# Substitutions in a minibinder against a Pseudonocardia Asp23 family protein

The target is an Asp23 family protein (cell envelope-related function) from Pseudonocardia, or possibly one domain of it.

Target sequence: MNDIDVTDMNDTDIPVPPESGSCADTTHQAAAAVAAAVRACPLVAGLHPGDRDHTRTDHPDRDPVLGVRLDAGTVVVGVVGYHPTRVEDLARAVRRAVRGLHPDADVTVCVEDMLPTGPEPQ

Starting binder sequence: PRRRWNRIIFVVPDNSGPSDHGNRYKVVFEDPDGKTRERPIESRDEIEEVEKEIMAAIEAEPDPERRRLLFDMFRSLIDEVLDSLNR

Co-folded model of the target and the binder:
């Protein structure tokens, strides 16, 4: 008799999380992946949900993804950059990060703020 | 008045995608009450109007780094829009 019952099941006692194939779960997971990709950009200081928190992706059971909204074929990302980054360069970097996940997406970038990084040269 | 606008947001649409119809560069002005006013910059006349509003906002900003930041952000956006209009 082979050792057919040997399974690496050390973590099989984990409570079954509420798993759902619902649209909310899929959308939240997609938004979280976008947020992670955008945070990885060196030009991005952070994500920003905008005023009244309109740029976000909600979920009934999970924390919202702030700074990312998925609208039918469009991804809206709110970001904070680092001065003196040009708005165009920041938007391009964010768009490239999003398109790494969703090559056909339209990406609207809302530049909400820029952090000062030091004194300006004369 | 000092700090006439709470925030000024620069919206950069995606001009390289299949829905190039979202070619709507705009500036969104948010007042201290949270009300927003969107200003498209799709024509030279619209750019001139927004420039007046941006220069007024820069003059009202007490922090010199914030003034430079607003100027640089606006100039970067306008350069891109003007390139679009020249095509």
């Amino acid at each position: 008799m082979n050792d057919i019952d040997v399974t690496d099941m050390n973590d099989t006692d984990i409570p079954v999380p509420p798993e759902s194939g619902s649209c909310a779960d899929t959308t939240h997971q997609a938004a979280a992946a976008v947020a992670a990709a955008v945070r990885a950009c060196p030009l991005v200081a952070g994500l920003h949900p905008g005023d009244r928190d309109h740029t976000r992706t909600d979920h009934p059971d999970r924390d919202p993804v702030l700074g990312v909204r998925l609208d039918a074929g469009t991804v809206v990302v709110g970001v904070v950059g680092y001065h003196p980054t040009r708005v165009e360069d920041l938007a391009r970097a964010v768009r490239r990060a999003v398109r790494g996940l969703h090559p056909d997406a339209d990406v609207t970038v809302c530049v909400e703020d820029m952090l000062p990084t030091g004194p300006e040269p004369q | 008045p000092r700090r006439r606008w709470n925030r000024i947001i620069f919206v950069v649409p995606d001009n390289s995608g299949p829905s190039d119809h979202g070619n709507r560069y705009k500036v969104v002005f948010e007042d201290p009450d949270g009300k927003t006013r969107e200003r498209p910059i799709e024509s030279r006349d619209e750019i001139e109007e927004v420039e007046k509003e941006i220069m007024a906002a820069i003059e009202a900003e007490p922090d010199p780094e914030r003034r430079r930041l607003l100027f640089d952000m606006f100039r970067s956006l306008i350069d891109e829009v003007l390139d679009s209009l020249n095509r």

Nothing here is measured in a laboratory; every structure and outcome is a computed prediction.

1. Leu69Ile changes the binder's second helix. Leu69 has no assignable contacts, because the starting design cannot be placed reliably on the target. The new design is predicted to outperform it by a wide margin and becomes the best design so far. Ile69 rests against target His83, Met114 and Pro116, and its branched shape probably suits this largely nonpolar patch.

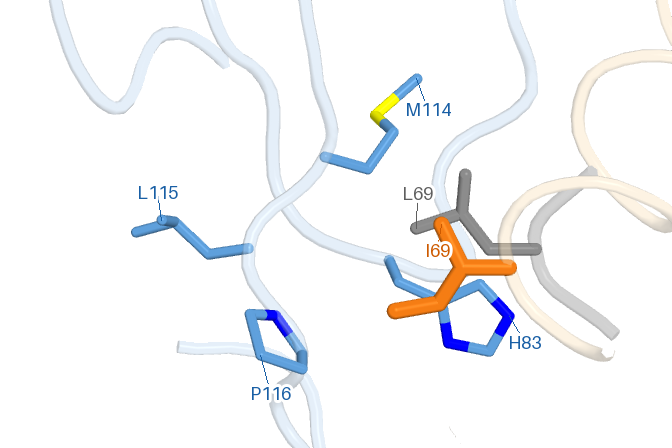
Leu69Ile near target His83, Met114 and Pro116, with the old side chain gray, the new one orange and target residues blue. The close-ups each come from a single predicted structure, whose polar contacts are dashed; the text follows the consensus of the predictions, so the two can differ.

2. Ser16Ala alters a binder loop residue that only grazes target Arg99. The substitution is predicted to be affinity-neutral and is not kept. Alanine makes the same glancing contact, suggesting that the hydroxyl contributes little.

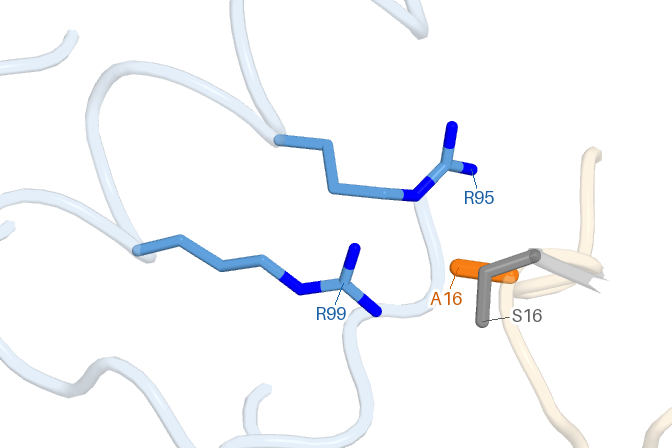
Ser16Ala near target Arg95 and Arg99.

3. Ser76Glu replaces a second-helix serine that lies against target Arg86 and Val87 and hydrogen bonds to the Val87 backbone. The result is likely a far poorer binder than the best design so far and is discarded. It has no reliable placement on the target, perhaps because a long, charged side chain cannot fit where serine does.

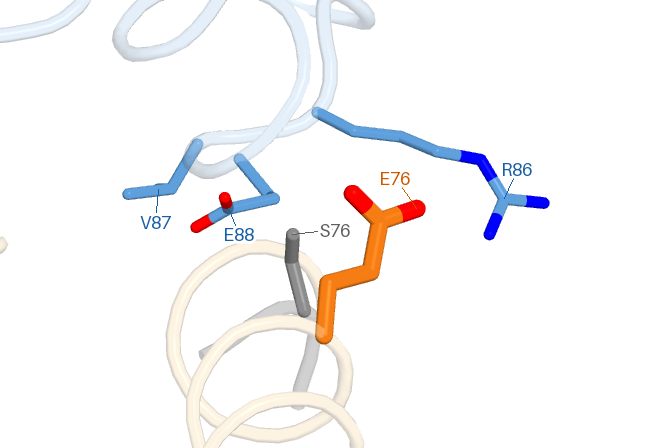
Ser76Glu near target Arg86, Val87 and Glu88.

4. Asp14Tyr falls in the binder's first strand. Asp14 forms salt bridges with target Arg95 and Arg99, lies near the like-charged Asp106 and pairs backbones with Val107. This design is predicted to bind far less well and is dropped. Tyr14 leans on both arginines, but the salt bridges and Val107 pairing disappear, and binder Val11 leaves target Cys110. The ring may unseat the strand.

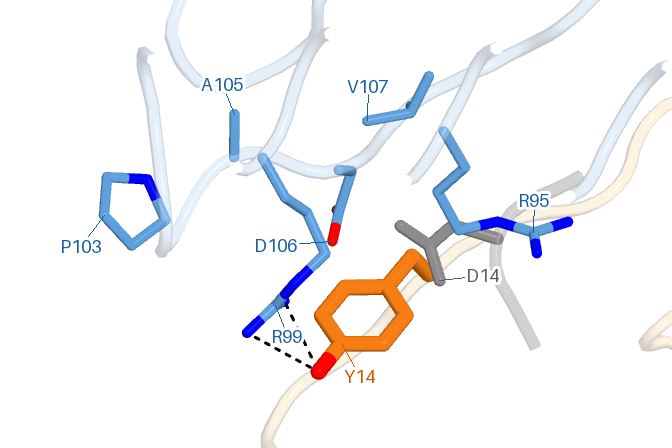
Asp14Tyr near target Arg95, Arg99, Asp106 and Val107.

5. Asp14Asn exchanges the same aspartate for an amide of similar size. It is computed to be strongly affinity-reducing and is rejected. The pairing with target Val107 survives, but the salt bridges go, and binder Ile9 and Val11 both leave target Cys110. As with tyrosine, the cost may lie in a disturbance along the strand.

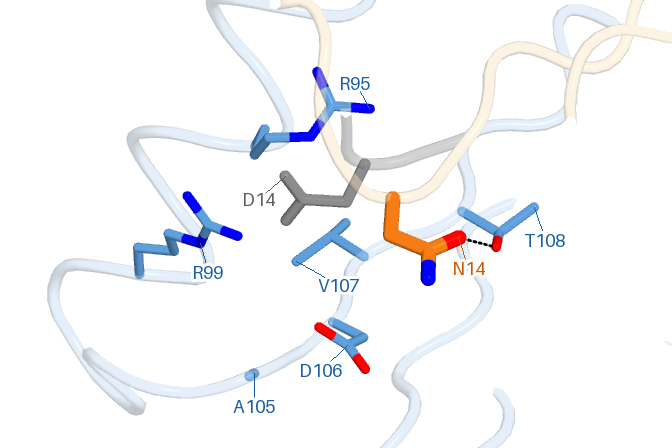
Asp14Asn near target Arg95, Arg99, Asp106 and Val107.

6. Phe10Met and Asp79Asn come together. First-strand Phe10 pairs backbones with target Val111, while helical Asp79 forms a salt bridge with target Arg86. The combination is likely a far poorer binder and is set aside. Met10 touches target Val87 but loses the pairing, Asn79 has no lasting partner, and binder Val11 leaves target Cys110. Either substitution could be responsible.

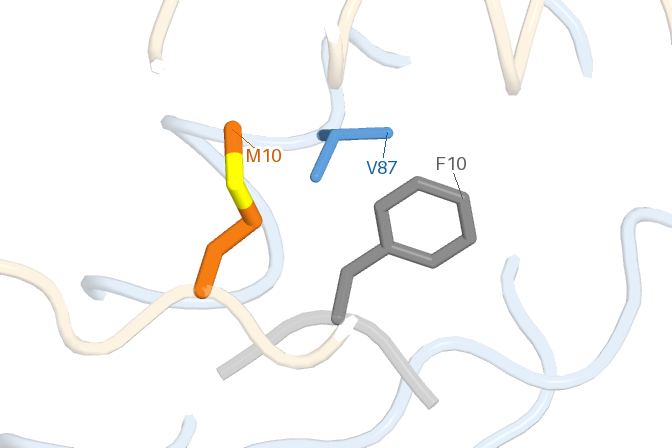
Phe10Met near target Val87, with the old binder superposed on the new pose.

7. Arg7Gln, Arg66Glu and Asp72Tyr alter three polar binder residues. Arg7, in the first strand, bonds to target His48 and Glu112. In the second helix, Arg66 engages target Asp113 and the Met114 backbone, and Asp72 hydrogen bonds to target His83. The design is predicted to fall far short of the best design so far and is not retained. No dependable binding arrangement emerges. Glu66 would plausibly repel target Asp113, but the three effects cannot be separated.

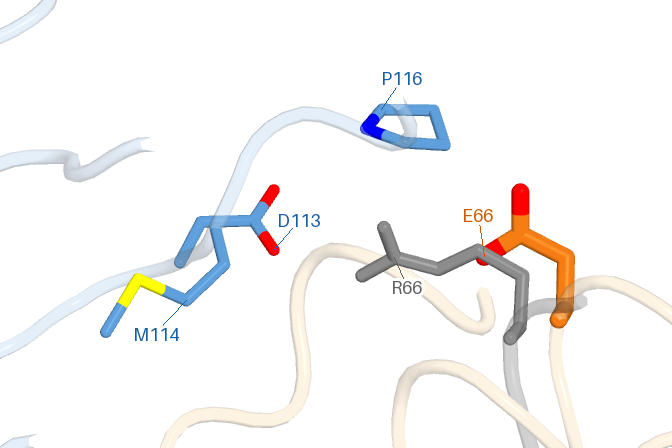
Arg66Glu near target Asp113, Met114 and Pro116, with the variant superposed on the earlier pose.

8. Pro13Lys replaces a first-strand proline that just brushes target Val107 and Thr108. It is predicted to be affinity-enhancing and is carried forward. Lys13 lies against target Thr108, and binder Arg7 gains a hydrogen bond to the target's Glu112 backbone, although binder Asp14 loses some contacts. Proline lacks a backbone NH and restricts the chain, so removing it here may let the strand settle.

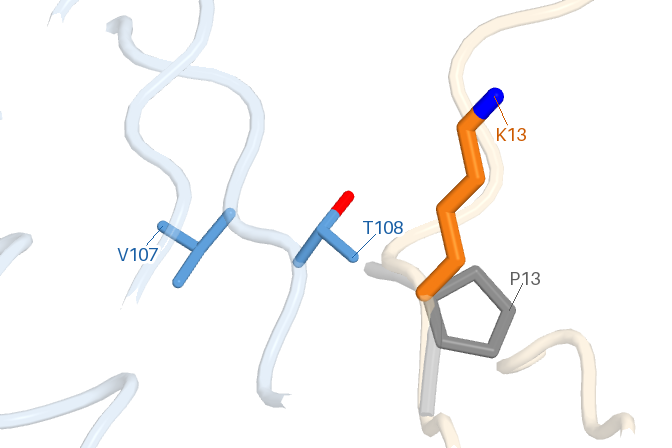
Pro13Lys near target Val107 and Thr108.

9. Glu30Val changes a residue of the binder's second strand that presses against target Asp51, acid against acid. The result is likely a better binder and becomes the best design so far. Val30 keeps the contact without the charge, which presumably relieves repulsion. Valine also suits strands well.

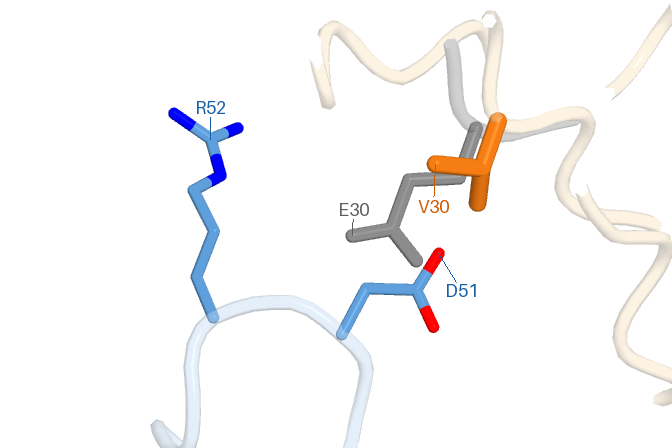
Glu30Val near target Asp51 and Arg52.

10. Asp14Met, Leu77Arg and Glu80Gln are combined. Binder Asp14 now bridges to target Arg99 and still pairs with Val107. In the second helix, Leu77 skims target Val87 and Glu88, and Glu80 sits against that same glutamate. The design is predicted to bind far less well and is discarded. Met14 touches target Ala91, Arg95 and Val109, Arg77 meets Val87, and Gln80 stays on Glu88. However, the salt bridge is gone, binder Ile9 leaves target Cys110, and binder Arg66 releases the target's Met114 backbone. No single substitution can be blamed.

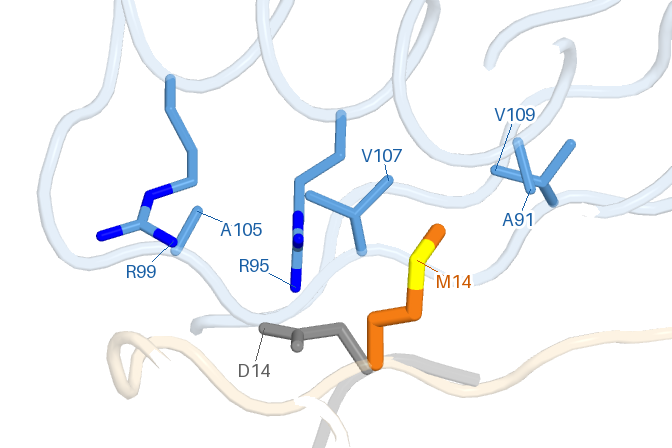
Asp14Met near target Ala91, Arg95, Arg99, Val107 and Val109.

11. Arg7Phe replaces a binder arginine that now forms salt bridges with target Asp51 and Glu112 and bonds to the Glu112 backbone. It is computed to be strongly affinity-reducing and is dropped. Phe7 finds no stable partner, and binder Ile9 loses target Cys110 and Glu112. This acidic site appears to need a positive charge to anchor the strand.

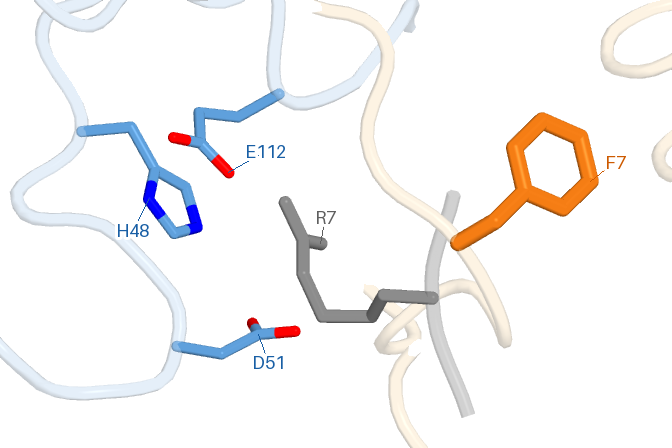
Arg7Phe near target His48, Asp51 and Glu112.

12. Asn15Lys and Glu80Thr are introduced together. Binder Asn15, in a loop, makes no persistent target contact, while Glu80 lies against the like-charged target Glu88. The pair likely gives a better binder, and both are kept. Lys15 also lacks a partner, Thr80 stays on target Glu88, and binder Arg7 gains a hydrogen bond to target His48. Reduced repulsion is a reasonable explanation, but it is unproven: neither change is tested alone, and Gln80 also removes that charge in design 10.

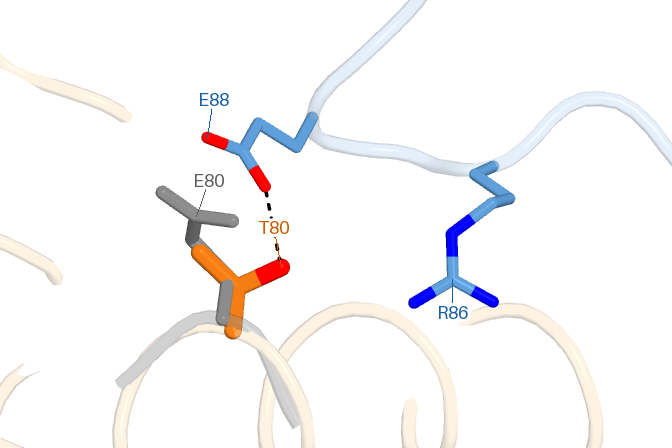
Glu80Thr near target Arg86 and Glu88.

13. Phe10Pro, Asp14Gln and Lys35Asn form the next design. Binder Phe10 and Asp14 pair with target Val111 and Val107 respectively, Asp14 bridges to target Arg99, and third-strand Lys35 grazes target Arg52. The design is predicted to outperform the best design so far, and all three are carried forward. Both backbone pairings persist. Pro10 nestles against target Val87 and Val111, Gln14 touches target Arg95 and hydrogen bonds to the Ala91 backbone, and Asn35 hydrogen bonds to Arg52. These contacts may share the credit. Position 14 evidently need not be acidic in this setting, and unlike its earlier replacements, glutamine comes with no loss of packing on target Cys110.

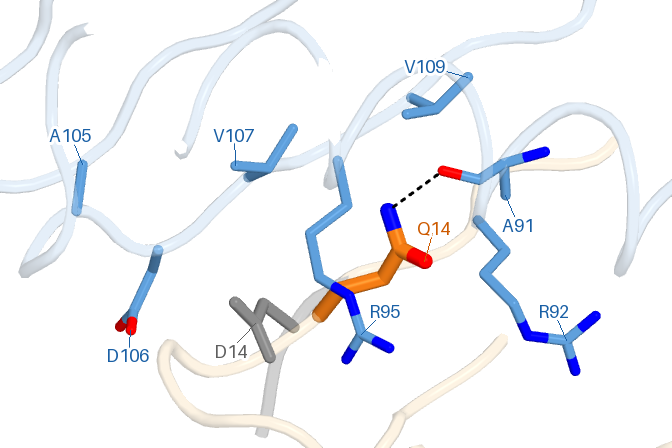
Asp14Gln near target Ala91, Arg95, Asp106 and Val107.

14. Asp20His changes a binder loop residue that forms salt bridges with target Arg92 and Arg95 while lying near Glu88. It is predicted to be affinity-neutral and is not adopted. His20 holds no lasting contact, and the loop loses backbone hydrogen bonds to target Arg95 and Arg99 while gaining a bond to Asp104. The contacts do not readily explain why so little changes.

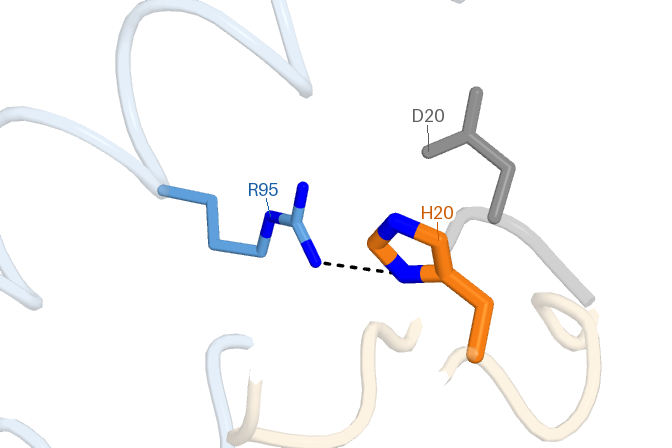
Asp20His near target Arg95, with the old binder superposed on the new pose.

15. Arg75Gln alters a second-helix residue with no steady partner on the target. The binder is likely on par with the best design so far, which stands. Gln75 is equally unengaged, probably explaining the tolerance, although binder Thr80 loses a hydrogen bond to target Arg86.

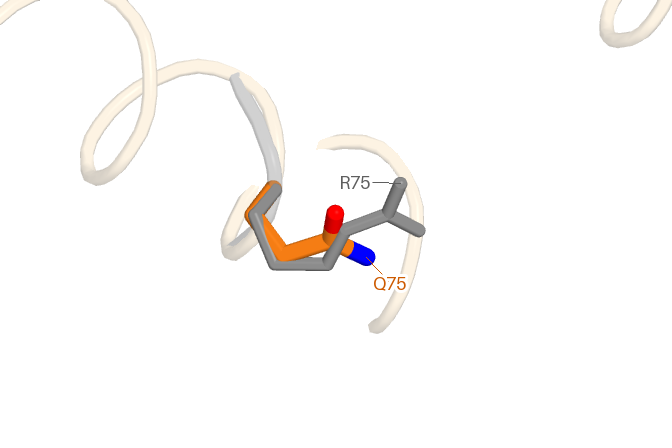
Arg75Gln, with no target residue close enough to draw.

16. Asp33Glu lengthens a binder loop residue that lightly touches target Arg52. The design is predicted to match the best design so far and is not kept. Glu33 makes no sustained contact, suggesting that this side chain matters little.

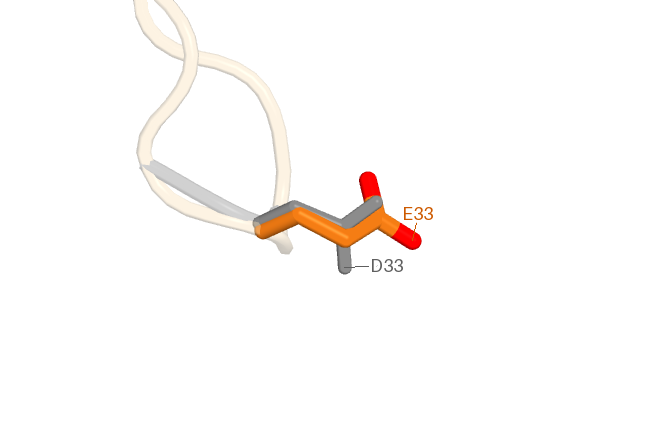
Asp33Glu, with no target residue near enough to draw.

The best design overall is design 13, which carries Phe10Pro, Pro13Lys, Asp14Gln, Asn15Lys, Glu30Val, Lys35Asn, Leu69Ile and Glu80Thr. It is confidently placed on the target and is predicted to bind far better than the start.

Final binder sequence: PRRRWNRIIPVVKQKSGPSDHGNRYKVVFVDPDGNTRERPIESRDEIEEVEKEIMAAIEAEPDPERRRILFDMFRSLIDTVLDSLNR

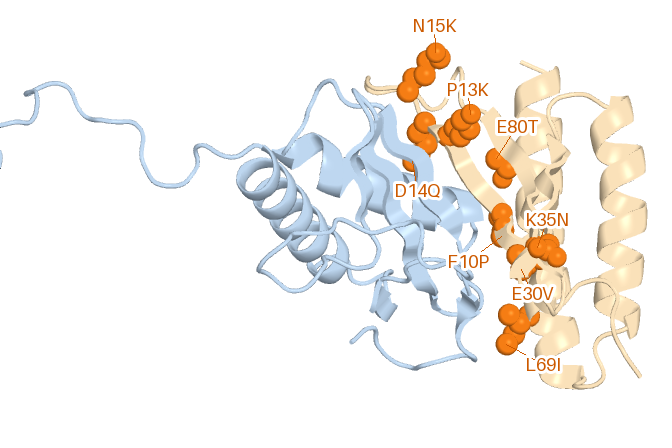
The final complex, with the target pale blue, the binder pale orange and side chains that differ from the start as orange spheres.

The predictions favor a binder that extends the target's sheet, with binder positions 10, 12 and 14 pairing with target Val111, Val109 and Val107. Nonpolar Ile9 and Val11 cover target Cys110, and loss of this packing recurs in designs predicted to bind far less well. Along this strand, the favored side chains are arginine at 7, for target Asp51 and Glu112, and lysine over proline at 13. Proline at 10 and glutamine at 14 are supported only together with Asn35.

On the binder's second helix, the predictions favor isoleucine at 69, against target His83 and Pro116, and a small residue at 76, beside target Arg86. Binder Arg66 and Asp72 supply polar contacts to target Asp113 and His83, though neither is tested alone. Uncharged side chains are preferred at binder position 30, facing target Asp51, and more tentatively at 80, facing target Glu88.

The substitutions to avoid, on these predictions, are phenylalanine at 7, glutamate at 76, and tyrosine or asparagine alone at 14. Binder positions 16, 20, 33 and 75 tolerate the changes tried but show no predicted gain.